# Shaping a helical minibinder against a DUF3052 protein

The starting design was a 94-residue helical minibinder, set against a DUF3052 domain-containing protein from Rhodothermales.

Target sequence: MSRALWQKLGYKPGTVAVADEAPERYRSLLAGLPGGVTFGTLDDRPTLVHHFTTEAAGLDARLAVFADAIARNGAIWVSWPKKGSGVASTVTGDVVRGAAFPLGLVDVKVCAVDDTWTATKLVIRKELR

Starting binder sequence: QDALAEEIFRALRNFRANGYDEGDAFYRELDDLFRRLWDRYDDEQWEELMEAISDELDGWEDDGYERYEELSAEFFQRFYALRDALKAERAARQ

Predicted starting complex, target first:
């Protein structure tokens, strides 16, 4: 019944992904990832960007870069530390939404990445695709 | 688990079971349930609730419901807007 993390994040054969500032263990968290997934750069017009951050300052600028780089039907996942994780952060869900909305991005999903990191999925508003 | 939160999940499951009938009655039921919850959850608890709702909505994607992403976005926008309006109403009365 429960999905694996890679399924919740929307990885699938054909995904071109960028893992930005991801923790060292990120690839182990994606255990079971299917073949046909490519990890590249923003120049590859990724269909999935997963950005990890602890600092609210500059998030809007980073999201603008990602929104310009992704495929129109792609997703930007933003991860920040859970409050009880022991990792200091100025990022909250409201910080992410506030940075995203002016750029034409909307949040559509939340999931836990692990005990430390939560994530929200941002997509380009349908009318702007 | 909170009985009121369980009512939200029941509403989402009924929507799925009844073939995704997007009538106004469905949205009014959810808005009413969320309105009754807003004083009981801090921002972190609200985030945890939206995670649990996202897990429930995975079933819609599994079903191949073509409006899954669009409706999920409508839910997120609508529910956070409701939360913010209720917080603003409370602040204005103080």
């Amino acid at each position: 019944m429960s999905r694996a993390l890679w399924q919740k994040l929307g990885y699938k054969p054909g995904t071109v992904a960028v893992a930005d500032e991801a923790p060292e263990r990120y690839r182990s968290l994606l255990a079971g990832l299917p073949g046909g997934v490519t990890f590249g750069t923003l120049d590859d017009r990724p269909t999935l960007v997963h950005h990890f951050t602890t600092e609210a300052a500059g998030l809007d600028a980073r999201l603008a870069v990602f929104a310009d780089a992704i495929a129109r039907n792609g997703a930007i996942w933003v991860s920040w530390p859970k409050k009880g994780s022991g990792v200091a952060s100025t990022v909250t869900g409201d910080v992410v939404r506030g940075a995203a909305f002016p750029l034409g991005l909307v949040d559509v999903k939340v999931c836990a990445v692990d005990d430390t990191w939560t994530a929200t999925k941002l997509v380009i508003r349908k009318e702007l695709r | 688990q909170d009985a009121l939160a369980e009512e939200i999940f029941r509403a989402l499951r009924n929507f799925r079971a009844n073939g995704y009938d997007e009538g106004d009655a469905f949205y009014r039921e959810l808005d009413d349930l969320f309105r009754r919850l807003w004083d009981r959850y801090d921002d972190e608890q609200w985030e945890e609730l939206m995670e649990a709702i996202s897990d429930e909505l995975d079933g819609w994607e599994d079903d191949g419901y073509e409006r899954y992403e669009e409706l999920s976005a409508e839910f997120f926008q609508r529910f956070y807007a409701l939360r913010d309006a209720l917080k603003a109403e409370r602040a204005a009365r103080q």

The binder's third and fourth helices lay against a target strand that included Val108, Lys109 and Val110. Around this patch, acidic binder side chains paired with the target's Arg3, Lys8, Arg97, Lys109 and Arg129, while binder Arg83 paired with target Asp94.

All structures here were computer models, and effects on binding were predicted from them, not measured. Each round applied changes to the running best, initially the starting design, and was compared with it.

## Round 1: Glu44Ala and Phe76Tyr

Binder Glu44, in helix 3, had no lasting target contact, whereas Phe76, in helix 4, lay across the target strand from Asp107 to Val110. With alanine and tyrosine in their places, predicted affinity fell, and the pair was dropped.

Ala44 stayed clear of the target, and Tyr76 kept most of the packing but lost target Asp107. A hydroxyl may be awkward on this largely nonpolar patch, though neither change was tested alone.

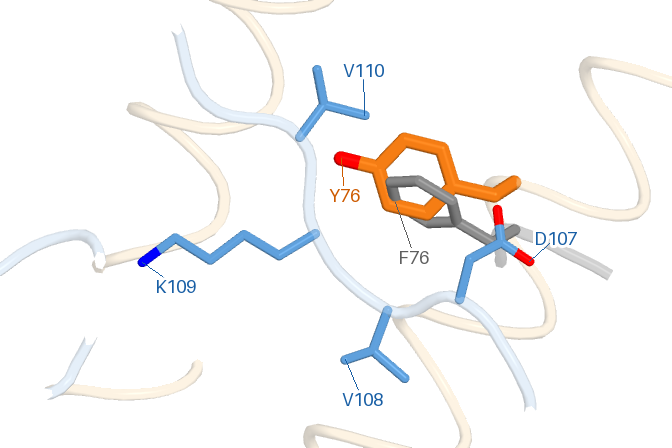
Phe76Tyr beside target Asp107 to Val110, with the old side chain in gray, the new one in orange and target residues in blue. Throughout, dashed lines are the polar contacts of just the one model drawn; some don't hold up in repeat predictions, and the text doesn't count them.

## Round 2: Glu51Asp and Ala73Gly

In helix 3, binder Glu51 rested on target Val110, Cys111 and Ala112; in helix 4, Ala73 grazed target Val106 to Val108. Shortening both made predicted affinity fall steeply, and neither change was kept.

Asp51 only brushed its former partners, and binder Ser72 lost its packing against target Val108. Reduced reach and glycine's tendency to loosen helices could both have contributed.

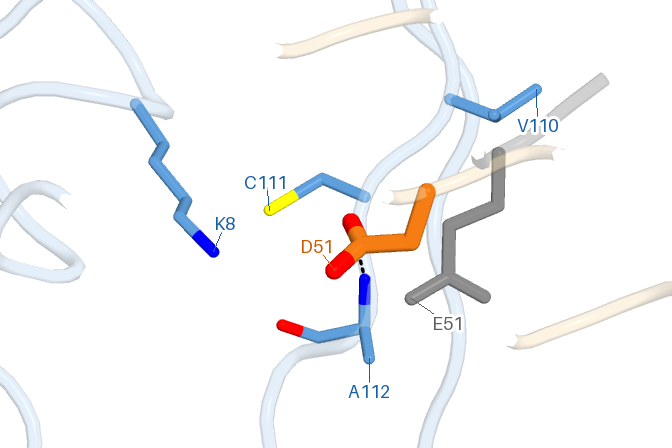
Glu51Asp with target Lys8, Val110, Cys111 and Ala112.

## Round 3: Asn14Glu

Binder Asn14 sat in helix 1 with no regular partner on the target. Predicted affinity held about level with glutamate there, so the running best stood.

Glu14 found no partner either. The added charge was probably too remote to matter, even against a site rich in basic residues.

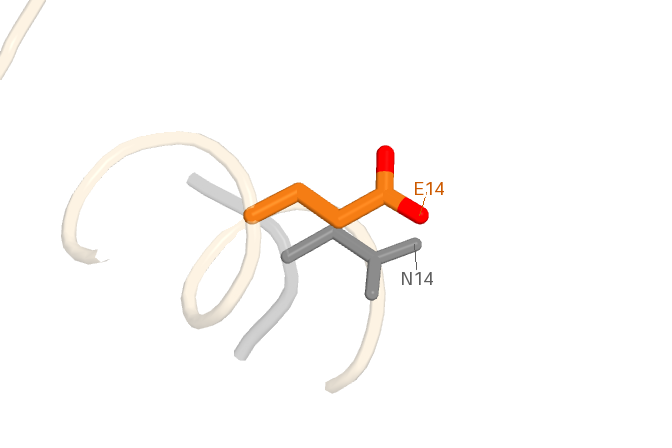
Asn14Glu, with no target residue near enough to draw.

## Round 4: Ser72Ala

Binder Ser72, in helix 4, pressed against target Val108. Removing its hydroxyl raised predicted affinity, and this variant became the running best.

Ala72 met the same valine. A methyl group probably suited that nonpolar neighbor better, since burying a hydroxyl costs it hydrogen bonds to water. Alanine also favors helices more than serine does.

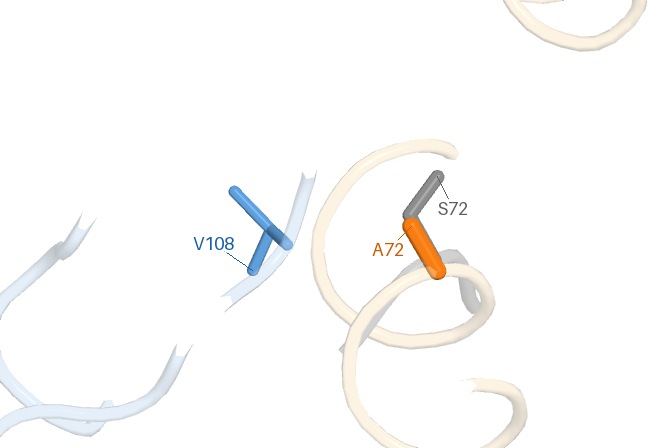
Ser72Ala next to target Val108.

## Round 5: Glu47Trp and Ser54Lys

Both positions lay in helix 3. In the running best, binder Glu47 just reached target Val110, while Ser54 touched Lys109 and hydrogen-bonded to the backbone of Val110. Predicted affinity fell sharply with the two larger residues, and they were discarded.

The variant could not be placed reliably on the target. Lysine may have crowded the strand and brought positive charge near target Lys109, but the bulky tryptophan could share responsibility.

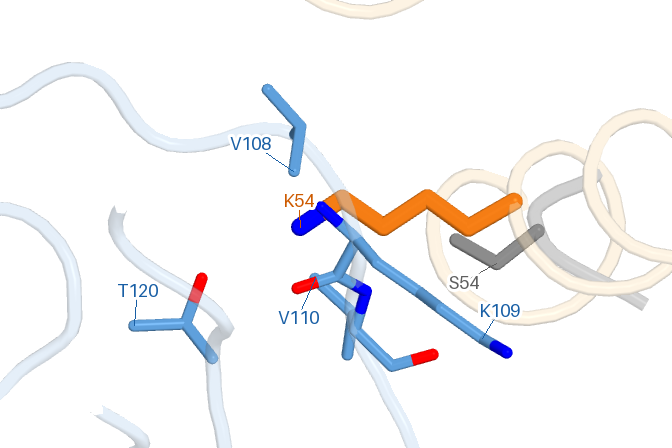
Ser54Lys, with the variant laid onto the earlier design's pose, beside target Val108, Lys109, Val110 and Thr120.

## Round 6: Glu69Ser

From helix 4, binder Glu69 lay against target Val108 and Val123 and formed salt bridges with Lys121 and Arg129. Serine lowered predicted affinity and was not retained.

Ser69 made only glancing contact with target Val108 and Arg129. It evidently lacked both the length for packing and the charge for pairing with this basic corner.

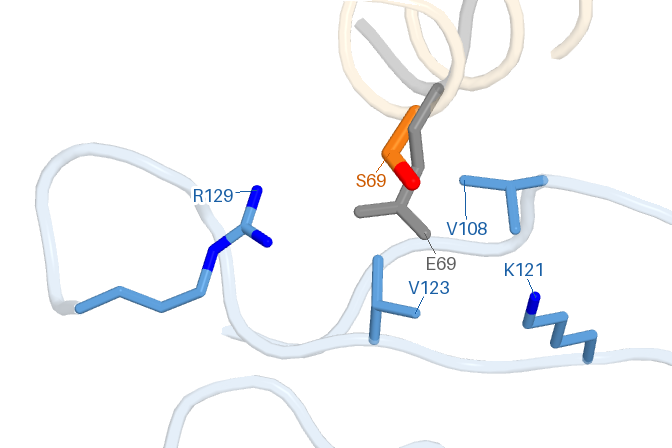
Glu69Ser among target Val108, Lys121, Val123 and Arg129.

## Round 7: Gln45Arg

Although it belonged to helix 3, binder Gln45 did not consistently touch the target. Arginine left predicted affinity essentially unchanged and was not adopted.

Arg45 also remained outside the interface, which likely explained why its positive charge was tolerated.

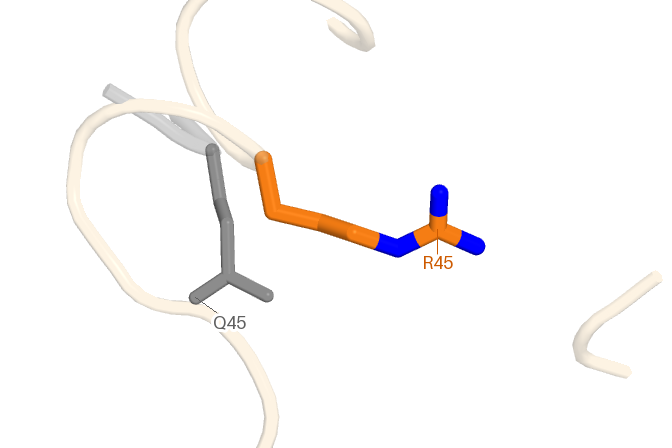
Gln45Arg, with no target residue close enough to show.

## Round 8: Asp62Phe and Tyr80Met

Binder Asp62, in helix 3, formed a salt bridge with target Arg3, and Tyr80, in helix 4, leaned on target Arg97. When both were replaced, predicted affinity fell, leaving the running best in place.

Phe62 and Met80 each lay against the same arginine as before, but the charge pairing at 62 was gone, as was binder Glu69's bridge to target Arg129. Lost salt bridges, the missing tyrosine ring or both could account for the decline.

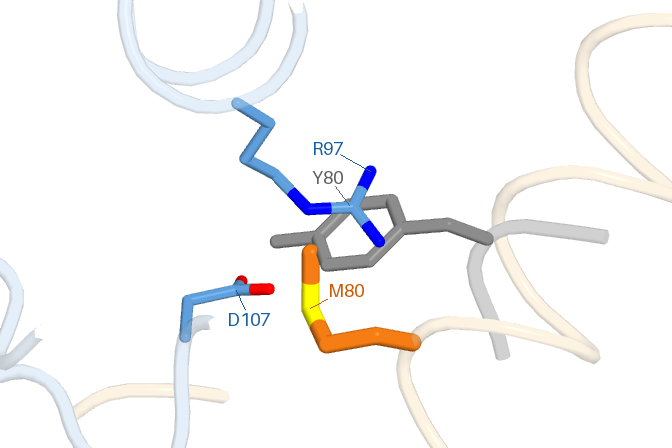
Tyr80Met near target Arg97 and Asp107.

## Round 9: Glu69Tyr and Phe76Ala

This round removed one ring from helix 4 and added another. Binder Glu69 had engaged target Val108, Lys121, Val123 and Arg129, and Phe76 had covered Asp107 to Val110. A large fall in predicted affinity followed, and the pair was set aside.

Tyr69 retained only target Val123, and Ala76 only Asp107. Giving up salt bridges while uncovering the strand's valines was probably costly, though the two effects could not be separated.

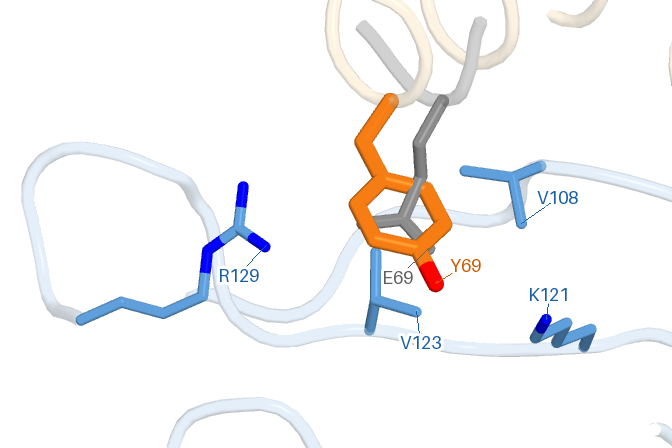
Glu69Tyr with target Val108, Lys121, Val123 and Arg129.

## Round 10: Asp21Pro

Binder Asp21 occupied a loop and had no persistent contact with the target. With proline there, predicted affinity rose, and the change joined Ser72Ala in the running best.

Pro21 did not engage the target either. Elsewhere, binder Asp43 gained a salt bridge to target Lys83, Ser54 settled against Val110 and Asp58 against Lys109, while some bonds to Arg3 disappeared. Proline may have stiffened the loop, but the contacts gave no direct explanation.

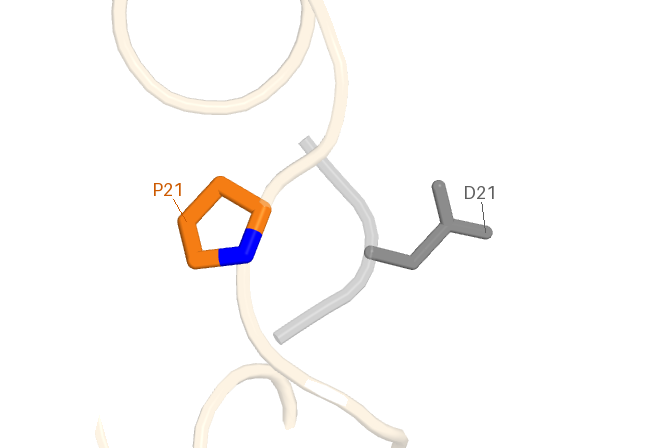
Asp21Pro, with the old binder laid onto the new pose and no target residue near enough to draw.

## Round 11: Tyr80Thr

The ring of binder Tyr80 rested against Arg97 in a target helix. Threonine brought a steep fall in predicted affinity, so tyrosine stayed.

Thr80 still touched the arginine, but binder Phe76 lost contact with target Asp107, and binder Arg83 lost its bridge to target Asp94. A short, branched side chain probably could not replace the broad ring that supported this end of the interface.

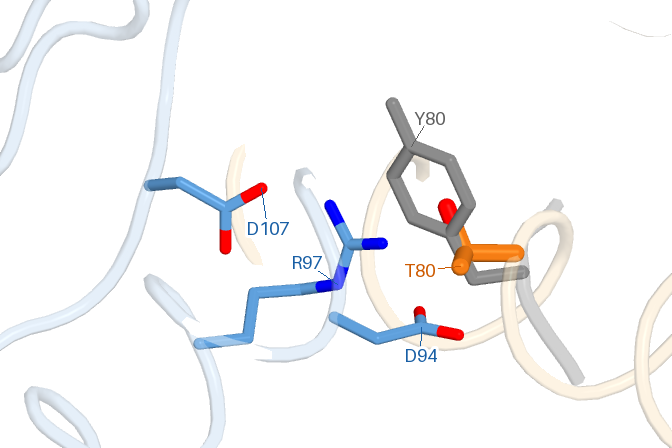
Tyr80Thr with target Asp94, Arg97 and Asp107.

## Round 12: Asp43Glu

Binder Asp43, early in helix 3, paired with Lys83 in a target loop. Lengthening it made no appreciable difference to predicted affinity, and the running best kept aspartate.

Glu43 preserved the salt bridge and added some packing against the lysine. That flexible partner could presumably accommodate either acid.

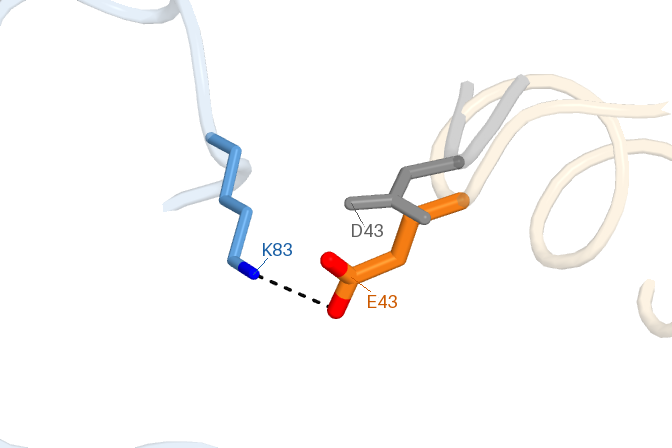
Asp43Glu beside target Lys83.

## Round 13: Glu51Asp and Glu69Asp

Binder Glu51 lay against target Cys111 and Ala112, and Glu69 paired with target Arg129. Both changes preserved charge while removing a methylene group. Predicted affinity fell heavily, and both glutamates remained.

Asp51 traded its packing for a hydrogen bond to the backbone of target Ala112, while Asp69 kept its salt bridge. Together with round 2, this suggested that length mattered at 51, although Glu51Asp was never tested alone. Aspartate's weaker helix preference may also have counted.

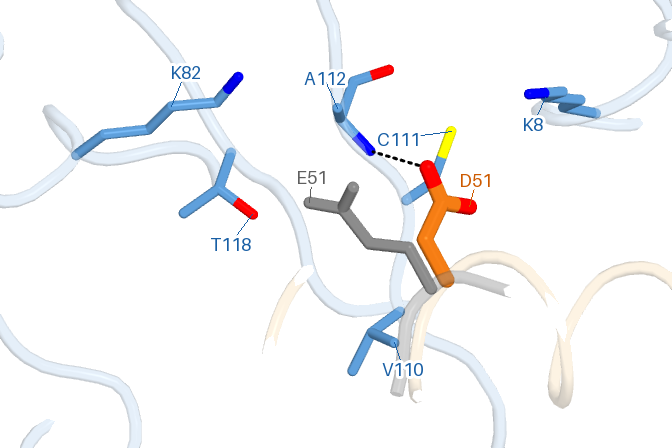
Glu51Asp with target Lys8, Lys82, Val110, Cys111, Ala112 and Thr118.

## Round 14: Tyr80Arg

Here binder Tyr80, the neighbor of target Arg97, gave way to a long, positively charged side chain. Predicted affinity fell a long way, and the change was not carried forward.

Arg80 gained a salt bridge to target Asp107 but sat against the like-charged Arg97, and binder Phe76 lost its contact with Asp107. Repulsion may have added to the cost of losing the ring.

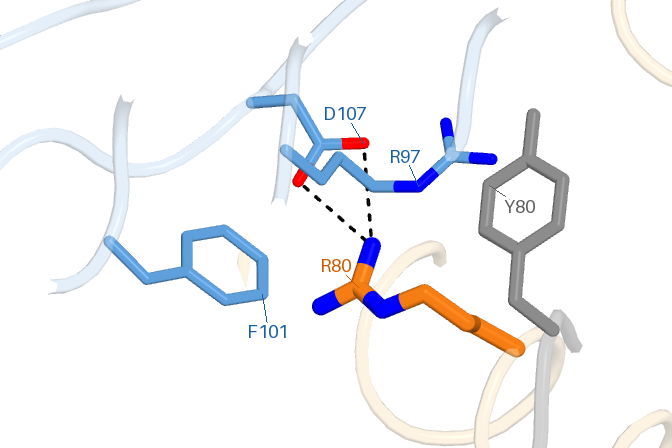
Tyr80Arg among target Arg97, Phe101 and Asp107.

## Round 15: Ser54Val

Binder Ser54 sat against target Val110 and hydrogen-bonded to its backbone. Valine caused a sharp fall in predicted affinity, so serine was kept.

As with the variant containing Lys54, no dependable binding arrangement emerged. Valine has no hydroxyl to offer the strand, and its branching adds bulk, so this position probably needed something small and polar.

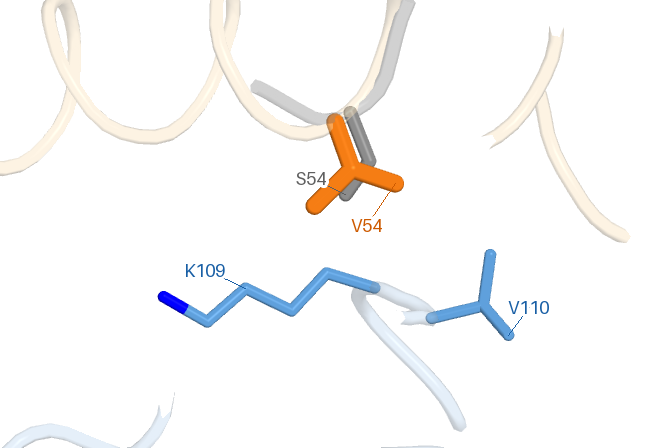
Ser54Val beside target Lys109 and Val110.

## Round 16: Asp55Asn and Glu61Met

In helix 3, binder Asp55 formed a salt bridge with target Lys8, and Glu61 formed one with target Lys109. Neutral replacements lowered predicted affinity and were dropped.

Asn55 only skimmed its lysine, and Met61 had no regular target contact. The lost charge pairing was a plausible cause, but this round could not show which position mattered more.

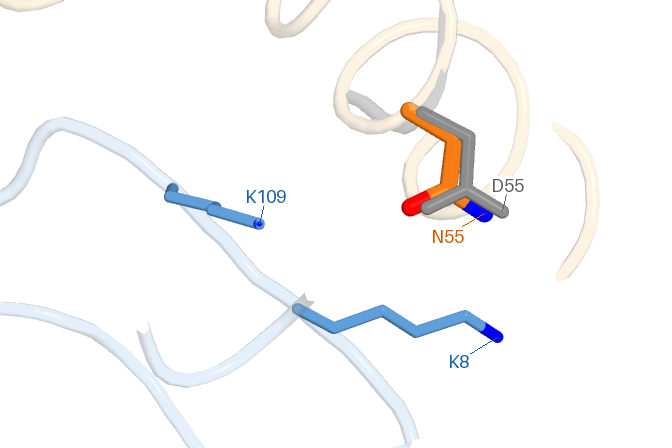
Asp55Asn with target Lys8 and Lys109.

## Round 17: Tyr80Leu

Leucine offered a purely aliphatic substitute for binder Tyr80 against target Arg97. The fall in predicted affinity was large, and the running best was unchanged.

Leu80 still contacted the arginine, as methionine, threonine and arginine had. Contact alone therefore seemed insufficient. Tyrosine's flat ring can interact favorably with a guanidinium group and its hydroxyl can accept a hydrogen bond, a combination none of these replacements offered.

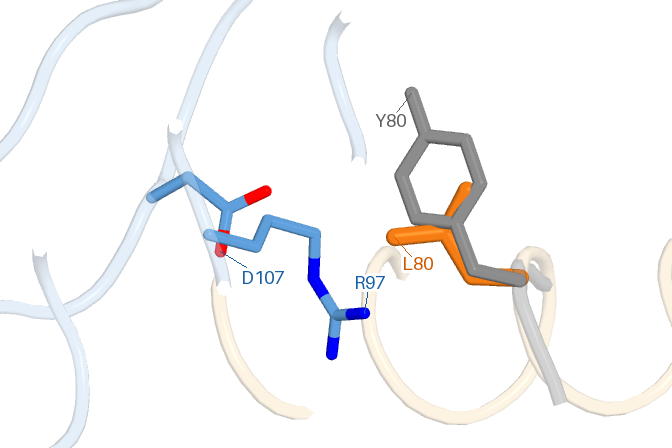
Tyr80Leu near target Arg97 and Asp107.

## Round 18: Glu61Arg and Asp62Glu

Toward the end of helix 3, binder Glu61 paired with target Lys109, and Asp62 with target Arg3. Reversing the first charge and lengthening the second acid made predicted affinity rise, and both changes entered the running best.

Arg61 lost the salt bridge and lay near the like-charged target Arg3 and Lys121, which did not explain a gain. However, Glu62 kept its bridge to Arg3, binder Asp55 formed a new one to that arginine, and binder Tyr68 hydrogen-bonded to the backbone of target Val108. These adjustments may have outweighed the repulsion, but neither change could be credited alone.

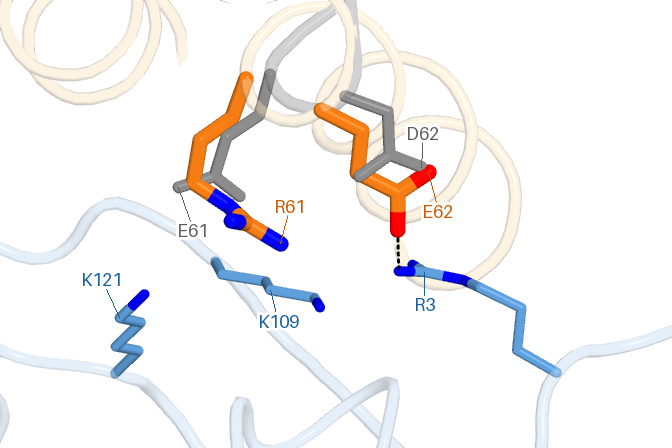
Glu61Arg and Asp62Glu with target Arg3, Lys109 and Lys121.

## The resulting design

The best design overall carried Asp21Pro, Glu61Arg, Asp62Glu and Ser72Ala. Its predicted affinity was far above that of the start, and its interface was modelled with confidence.

Final binder sequence: QDALAEEIFRALRNFRANGYPEGDAFYRELDDLFRRLWDRYDDEQWEELMEAISDELDGWREDGYERYEELAAEFFQRFYALRDALKAERAARQ

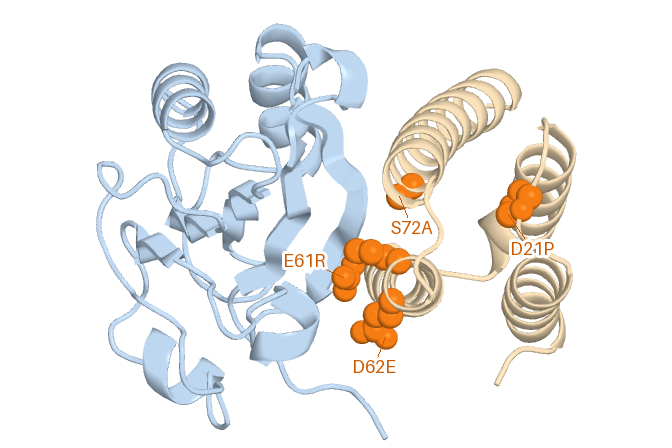
The whole final complex, with the target in pale blue, the binder in pale orange and side chains that differ from the start as orange spheres.

## What this target wants from a binder

The predictions favored a close fit along the target strand from Val106 to Ala112. On the binder, that meant a small hydrogen-bonding serine at 54 against the Val110 backbone and an alanine at 72 against Val108. Beside them, Tyr80 against target Arg97 was preferred to every substitute tried. Paired changes also supported keeping Phe76 across the strand, Ala73 beside it and the full length of Glu51.

Around this center, the predictions favored acids facing the target's basic residues, most clearly binder Glu69 toward Arg129. In the final model, binder Asp55, Asp58 and Glu62 gathered around target Arg3, Asp58 also reached Lys109, and binder Arg83 paired with target Asp94. Position 61 did not have to be acidic, at least alongside Glu62. Away from the interface, proline was favored at 21, while the changes at 14 and 45, like the longer acid at 43, mattered little.

On these predictions, a designer should avoid bulk at 54, nonaromatic residues at 80, loss of the ring at 76, and shortening or neutralizing the glutamates at 51 and 69.